A lysine reaches out from a helix on the target, with leucines beside it, so that charge and oily surface lie side by side. The target is a response regulator from Telluribacter, or possibly one domain of it, and the binder is a 92-residue miniprotein. All structures here are computed, and each substitution's effect is inferred from the modelling rather than measured.

Target sequence: MINHLLLIDDDPTTLKLLTLMVKRHNFAENVIVLRNGREGLDYFEKLRTGEVPHVPELIFLDVEMPVMNGWHFLEEYTTRYEHLFPNTKICICSFSFLPFDTERVRRYSSVLSYIRKPLVIEEINKLKEHELLIQNFPTPAAKSGTYAQGPNHN

Starting binder: MSYTFTAEVLEDGDELVAVAYATDEETGEVSAFVLIVSKEDVEDSLEEMVDLVNVDAFGLEQLSPEEFSREVPAAALEVIKEALEEYVEENQ

Co-folded model of the target and the binder:
């Protein structure tokens, strides 16, 4: 399970749904909610200075918003913080899924996925199988069958 | 109109968040319709939803009027109602 998931999205309904969904489906234990890219950068500055201790393993980053520029967060993050937090990965979320954006995403080594909104449970379950996240979601049989954590996904 | 609907009820403290996902069968695009009700009021809210013409469903999604007729919001409300009824039955 992801220990700390960071959500950056200015839509309060999206934030509420994702928070409930990732907890219900055993995707994330702790969720940090931020409403814009500035709050995201401020959070990473607090991590850099030691003001807060919880380094997120994964970020769900909204990029397609009026006046909100998740691409600007991503550029600043990559320049200023990425080298300090090499285990933090990013999942970009957008209502549009354009071929140009697919090429743009490849510039950022910390981005593991680009997903269309709304993020549904099928997409969350696919993320559990991603090569960079698979160790966070071991199958009970993979633990030599000696111990099963009872996640609520059958 | 070619849509597939799924629904889910999520608990948030004293509230229920009911969501219906409408998937366009031609494009695969997904839209969400969300209703938030208190657990305390859910049975009264279901009685009001019996007359769907008098209940506004709302969801924040990128839907164009041309892609959705008024029938799609009404269908989303029916799926939300069914999900809430199942929740109430399971929690009695």
């Amino acid at each position: 399970m992801i220990n700390h998931l960071l959500l950056i999205d200015d839509d309060p309904t999206t934030l509420k749904l994702l928070t409930l969904m990732v907890k219900r489906h055993n995707f994330a234990e702790n969720v940090i909610v931020l409403r814009n890219g500035r709050e995201g950068l401020d959070y990473f500055e607090k991590l850099r200075t030691g003001e807060v201790p919880h380094v997120p393993e994964l970020i769900f980053l909204d990029v397609e918003m009026p006046v909100m520029n998740g691409w600007h967060f991503l550029e600043e993050y990559t320049t200023r913080y990425e080298h300090l937090f090499p285990n933090t990965k990013i999942c970009i979320c957008s209502f549009s899924f354009l071929p140009f954006d697919t090429e743009r995403v490849r510039r950022y080594s910390s981005v593991l996925s680009y997903i269309r909104k709304p993020l549904v449970i099928e997409e969350i379950n696919k993320l559990k199988e991603h090569e960079l996240l698979i160790q966070n979601f071991p199958t009970p049989a993979a633990k030599s069958g000696t111990y099963a954590q009872g996640p609520n996904h059958n | 109109m070619s849509y597939t609907f799924t629904a889910e009820v999520l608990e948030d403290g004293d509230e229920l968040v009911a969501v219906a996902y409408a998937t366009d069968e031609e494009t695969g695009e997904v839209s969400a319709f969300v209703l938030i009700v208190s657990k305390e009021d859910v049975e009264d809210s279901l009685e009001e939803m019996v007359d769907l013409v008098n209940v506004d469903a709302f969801g924040l999604e990128q839907l164009s009027p041309e892609e959705f007729s008024r029938e799609v919001p009404a269908a989303a409300l029916e799926v939300i109602k069914e999900a809430l009824e199942e929740y109430v039955e399971e929690n009695q």

The binder lays three strands across the target's helical surface and a nearby loop. Each step alters the best design so far, called the parent sequence.

What does p.Leu10Phe/p.Tyr21Trp do? The binder's Leu10, on the first strand, rests against target Leu20 and Arg24, and its Tyr21, on the second, against target Pro118 and Val120. Predicted binding is greatly improved, and this becomes the parent sequence. Both new residues keep the old contacts and also reach target Leu17 and Met21. The larger rings probably cover this hydrophobic patch more fully, though neither can be credited alone.

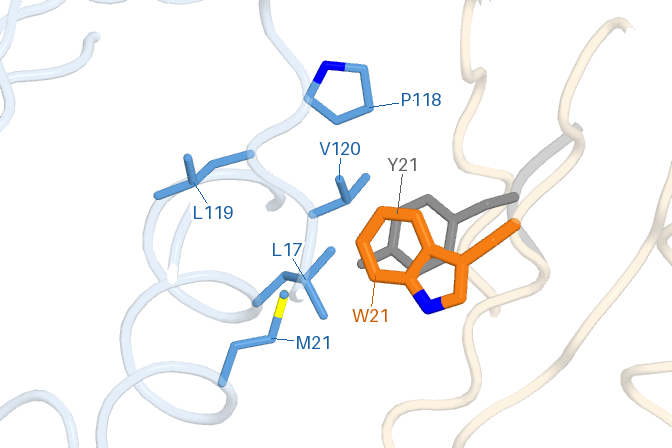
The p.Tyr21Trp substitution near target Leu17, Met21, Pro118, Leu119 and Val120, with the old side chain gray, the new one orange and target residues blue. The close-ups each come from a single predicted structure, whose polar contacts are dashed; some don't hold up in repeat predictions, and the text doesn't count them.

How does p.Glu82Asn fare, when the binder's Glu82 sits in its second helix without a lasting target contact? Predicted binding is essentially unchanged, so the parent sequence stays. The binder shifts on the target, but Asn82 finds no steady partner either, which may explain the indifference.

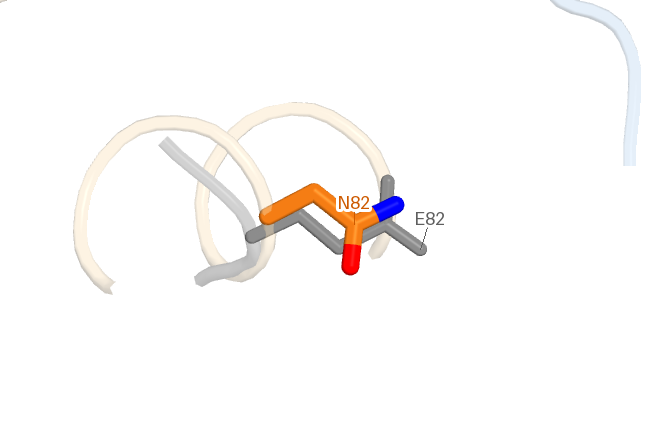
The p.Glu82Asn substitution, with the old binder laid onto the new pose and no target residue close enough to draw.

What follows from p.Glu15Lys, where the binder's second-strand Glu15 forms a salt bridge with target Lys16? Predicted affinity falls sharply, and the substitution is dropped. The model can no longer place the binder with confidence. A likely cause is that an attraction has been traded for repulsion between two lysines.

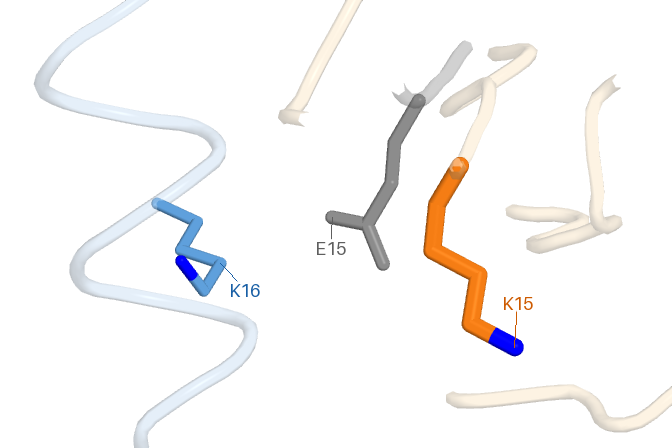
The p.Glu15Lys substitution beside target Lys16.

On the third strand, the binder's Val34 leans on target Thr13, so what comes of p.Val34Phe? It is predicted to impair binding severely and is not kept. Phe34 touches Thr13 and Leu17, and binder Val55 meets target Phe95, but binder Phe10, Val19 and Trp21 all lose Leu17. The ring seems to gain that leucine by crowding out its established partners.

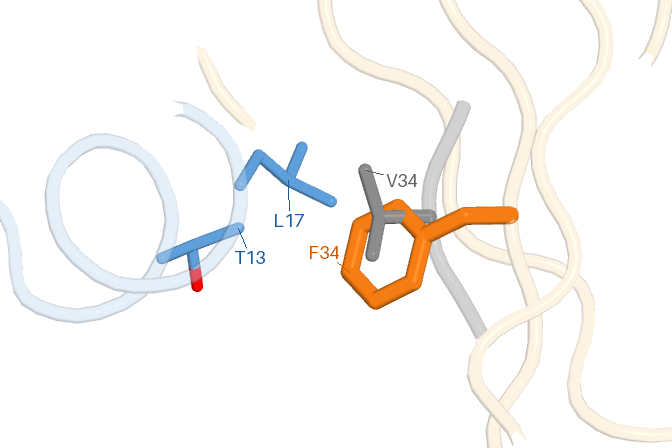
The p.Val34Phe substitution with target Thr13 and Leu17.

What about p.Val30Thr/p.Gln62Glu? The binder's third-strand Val30 touches target Pro118 and Val120, while its loop residue Gln62 has no regular partner. The predicted effect is neutral, and the parent sequence stands. Thr30 keeps Val120 but loses Pro118, and Glu62 remains unengaged. Threonine is shaped much like valine, which may suffice here.

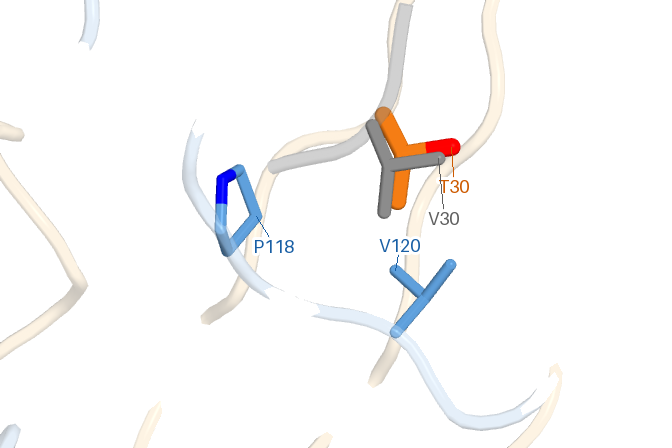
The p.Val30Thr substitution near target Pro118 and Val120.

How does the binder respond to p.Glu11Gln/p.Glu15Pro, given that its Glu11 only grazes target Leu20 and its Glu15 pairs with target Lys16? Predicted binding is greatly reduced, and the pair is discarded. No reliable arrangement of the complex emerges. Proline removes the charge facing Lys16 and could distort the strand, but a contribution from Gln11 cannot be excluded.

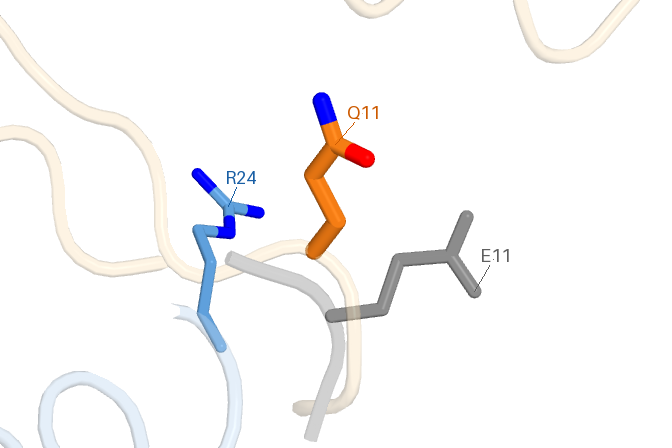
The p.Glu11Gln substitution near target Arg24, with the variant laid onto the earlier design's pose.

Where does p.Phe10Met/p.Glu15Asp lead? The binder's Phe10 spans target Leu17, Leu20, Met21 and Arg24, and Glu15 again starts out paired with target Lys16. Predicted affinity falls, so neither substitution goes forward. Met10 loses Leu17 while keeping the rest, and Asp15 has no stable contact. Aspartate may be too short to reach the lysine, and methionine lacks the ring's breadth; either could account for the decline.

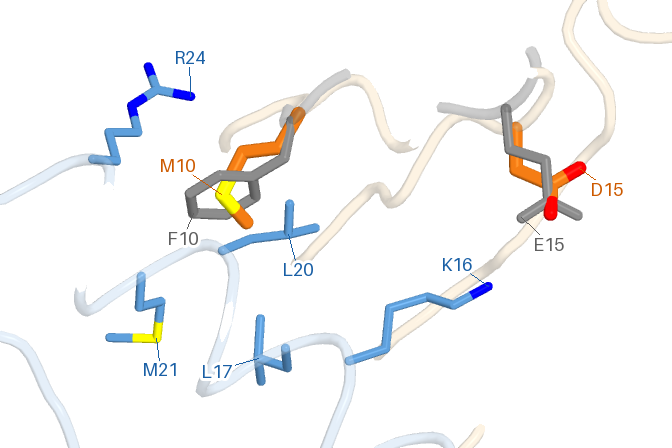
The p.Phe10Met/p.Glu15Asp substitutions with target Lys16, Leu17, Leu20, Met21 and Arg24.

And p.Phe10Asp, which puts an acid where the binder's ring meets those leucines, Met21 and Arg24 of the target? The predicted effect is strongly negative, and Phe10 stays. The binder's placement becomes uncertain. Although arginine is nearby, this patch is mostly hydrophobic, and a small charged group would probably cover it poorly and be costly to bury.

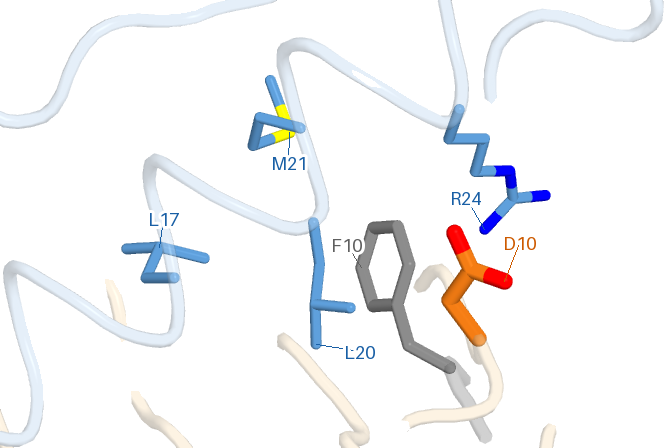
The p.Phe10Asp substitution among target Leu17, Leu20, Met21 and Arg24.

What happens with p.Glu29Trp/p.Val34Asn on the binder's third strand, where Glu29 brushes target Arg116 and Val34 rests on target Thr13? Predicted binding is much reduced, and both are set aside. Trp29 settles against Arg116, but Asn34 hardly reaches Thr13. Binder Val17 also loses target Lys16, and Trp21 loses target Leu17 and Pro118. A gain at the edge apparently cannot offset loosened central packing, though the two substitutions' shares are unknown.

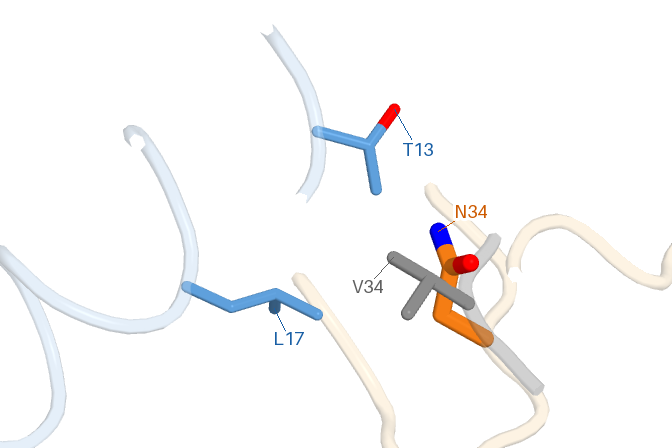
The p.Val34Asn substitution with target Thr13 and Leu17.

The binder's Ala32, on the same strand, lies against target Pro118; what is the effect of p.Ala32Ile? Predicted affinity drops steeply, and alanine is retained. Ile32 still touches Pro118, but the binder moves, pulling its Trp21 off target Leu17 and Pro118 and its Val17 off target Lys16. The branched side chain probably acts as a wedge where the surfaces already fit closely.

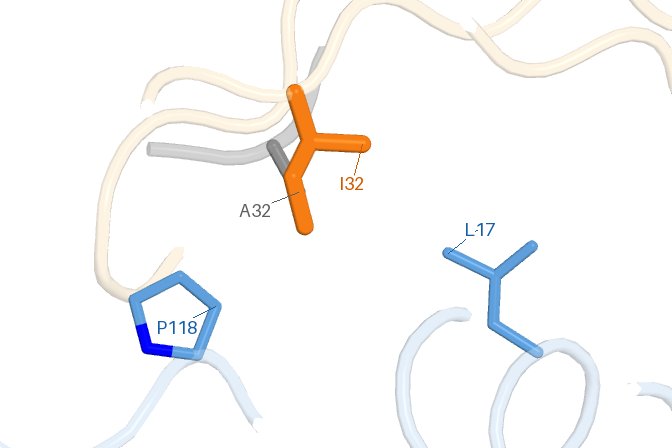
The p.Ala32Ile substitution with target Leu17 and Pro118.

What does p.Pro73Gln bring, with Pro73 lying in the binder's second helix and making no sustained contact with the target? It is predicted to improve binding greatly and joins the parent sequence. Gln73 has no steady contact either, yet binder Glu61 now hydrogen-bonds to and rests on target Thr13, which binder Leu63 also meets. Replacing proline may relax the helix and let the preceding loop settle, an indirect explanation that remains tentative.

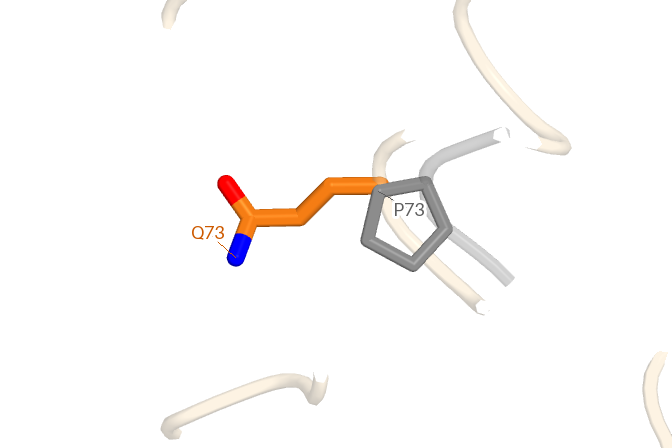
The p.Pro73Gln substitution, with no target residue near enough to draw.

How does p.Asp12Tyr/p.Ile36Tyr turn out? The binder's first-strand Asp12 makes a salt bridge with target Lys16 and touches Leu20, while its third-strand Ile36 lies against that same lysine. Predicted binding is sharply reduced, and the parent sequence is kept. The model finds no dependable docking position. Losing the acid, crowding the lysine with two rings, or both could be responsible.

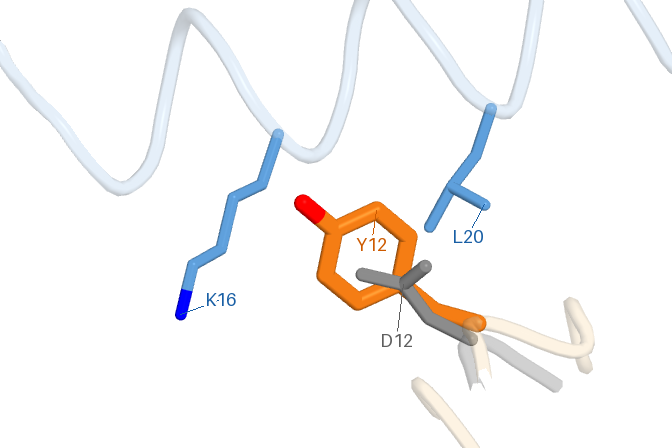
The p.Asp12Tyr substitution near target Lys16 and Leu20.

What of p.Glu61Asp, in the binder loop where Glu61 hydrogen-bonds to and touches target Thr13, close to the like charge of target Asp11? Predicted affinity holds about level, and the substitution is not adopted. Asp61 preserves both contacts and the nearness to Asp11, while binder Ser64 loses target Phe95. Either acid seems long enough to serve the threonine.

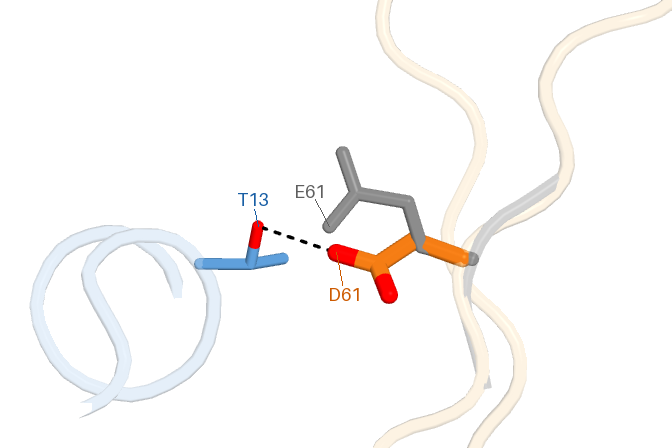
The p.Glu61Asp substitution beside target Thr13.

In the current parent sequence, binder Val30 touches only target Val120, so what does p.Val30Ile do? Predicted binding is about the same, and valine stays. Ile30 meets Val120 and gains no other partner. Together with the threonine variant, this suggests a position tolerant of modest changes in size and polarity.

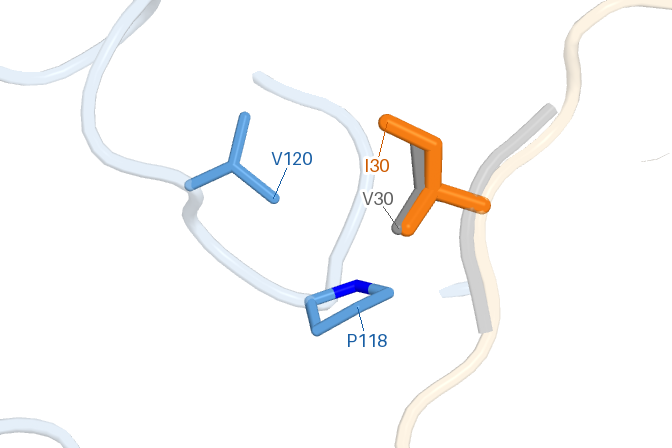
The p.Val30Ile substitution near target Pro118 and Val120.

How about p.Val9Met, where the binder's first-strand Val9 hydrogen-bonds through its backbone to target Arg24? The predicted effect is negligible, leaving the parent sequence in place. Met9 makes the same bond, presumably because a backbone interaction depends little on the attached side chain.

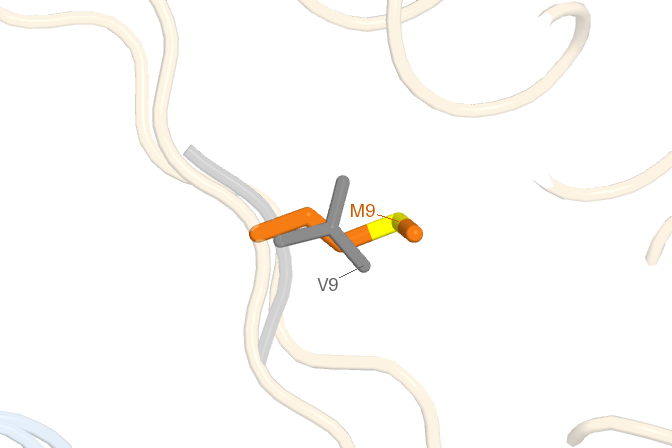
The p.Val9Met substitution, with no target residue close enough to be shown.

Next door, binder Glu8 forms a salt bridge with target Arg24 in the parent sequence; what results from p.Glu8Leu? Predicted binding is reduced, and the glutamate remains. Leu8 makes only glancing contact with Arg24, and binder Trp21 loses target Leu17 and Pro118. The charge pair may help hold the sheet in position for packing elsewhere.

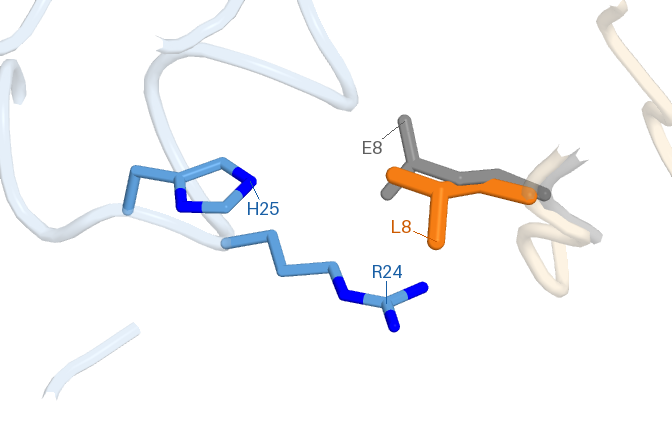
The p.Glu8Leu substitution near target Arg24 and His25.

The best design overall carries p.Leu10Phe/p.Tyr21Trp/p.Pro73Gln. Its interface is modelled with confidence, and its predicted binding is greatly improved over the start.

Final binder: MSYTFTAEVFEDGDELVAVAWATDEETGEVSAFVLIVSKEDVEDSLEEMVDLVNVDAFGLEQLSPEEFSREVQAAALEVIKEALEEYVEENQ

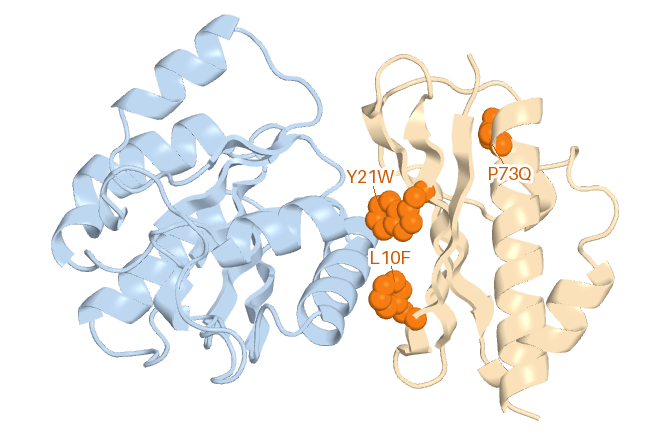
The final complex, with the target pale blue, the binder pale orange and side chains that differ from the start as orange spheres.

For this target, the predictions favor a broad hydrophobic centre flanked by acids. Aromatic rings at binder positions 10 and 21, tested as a pair, cover target Leu17 and Met21, with Phe10 extending to Leu20 and Arg24 and Trp21 to Pro118 and Val120. Binder Val17 and Val19 complete that surface. Binder Glu8 pairs with target Arg24, while Asp12 and Glu15 pair with target Lys16, and Glu15 appears to need both its charge and its reach.

The models also prefer compact nonpolar residues where the fit is close, with binder Ala32 against target Pro118 and Val34 against target Thr13. Glutamine is favored over proline at binder position 73, perhaps because it lets the loop bring an acid at position 61 to Thr13. Binder positions 9, 30, 62 and 82 tolerate the substitutions tried. The predictions argue against an acid at position 10, extra bulk at 32 or 34, and removing or reversing the negative charges that face the target's lysine and arginine.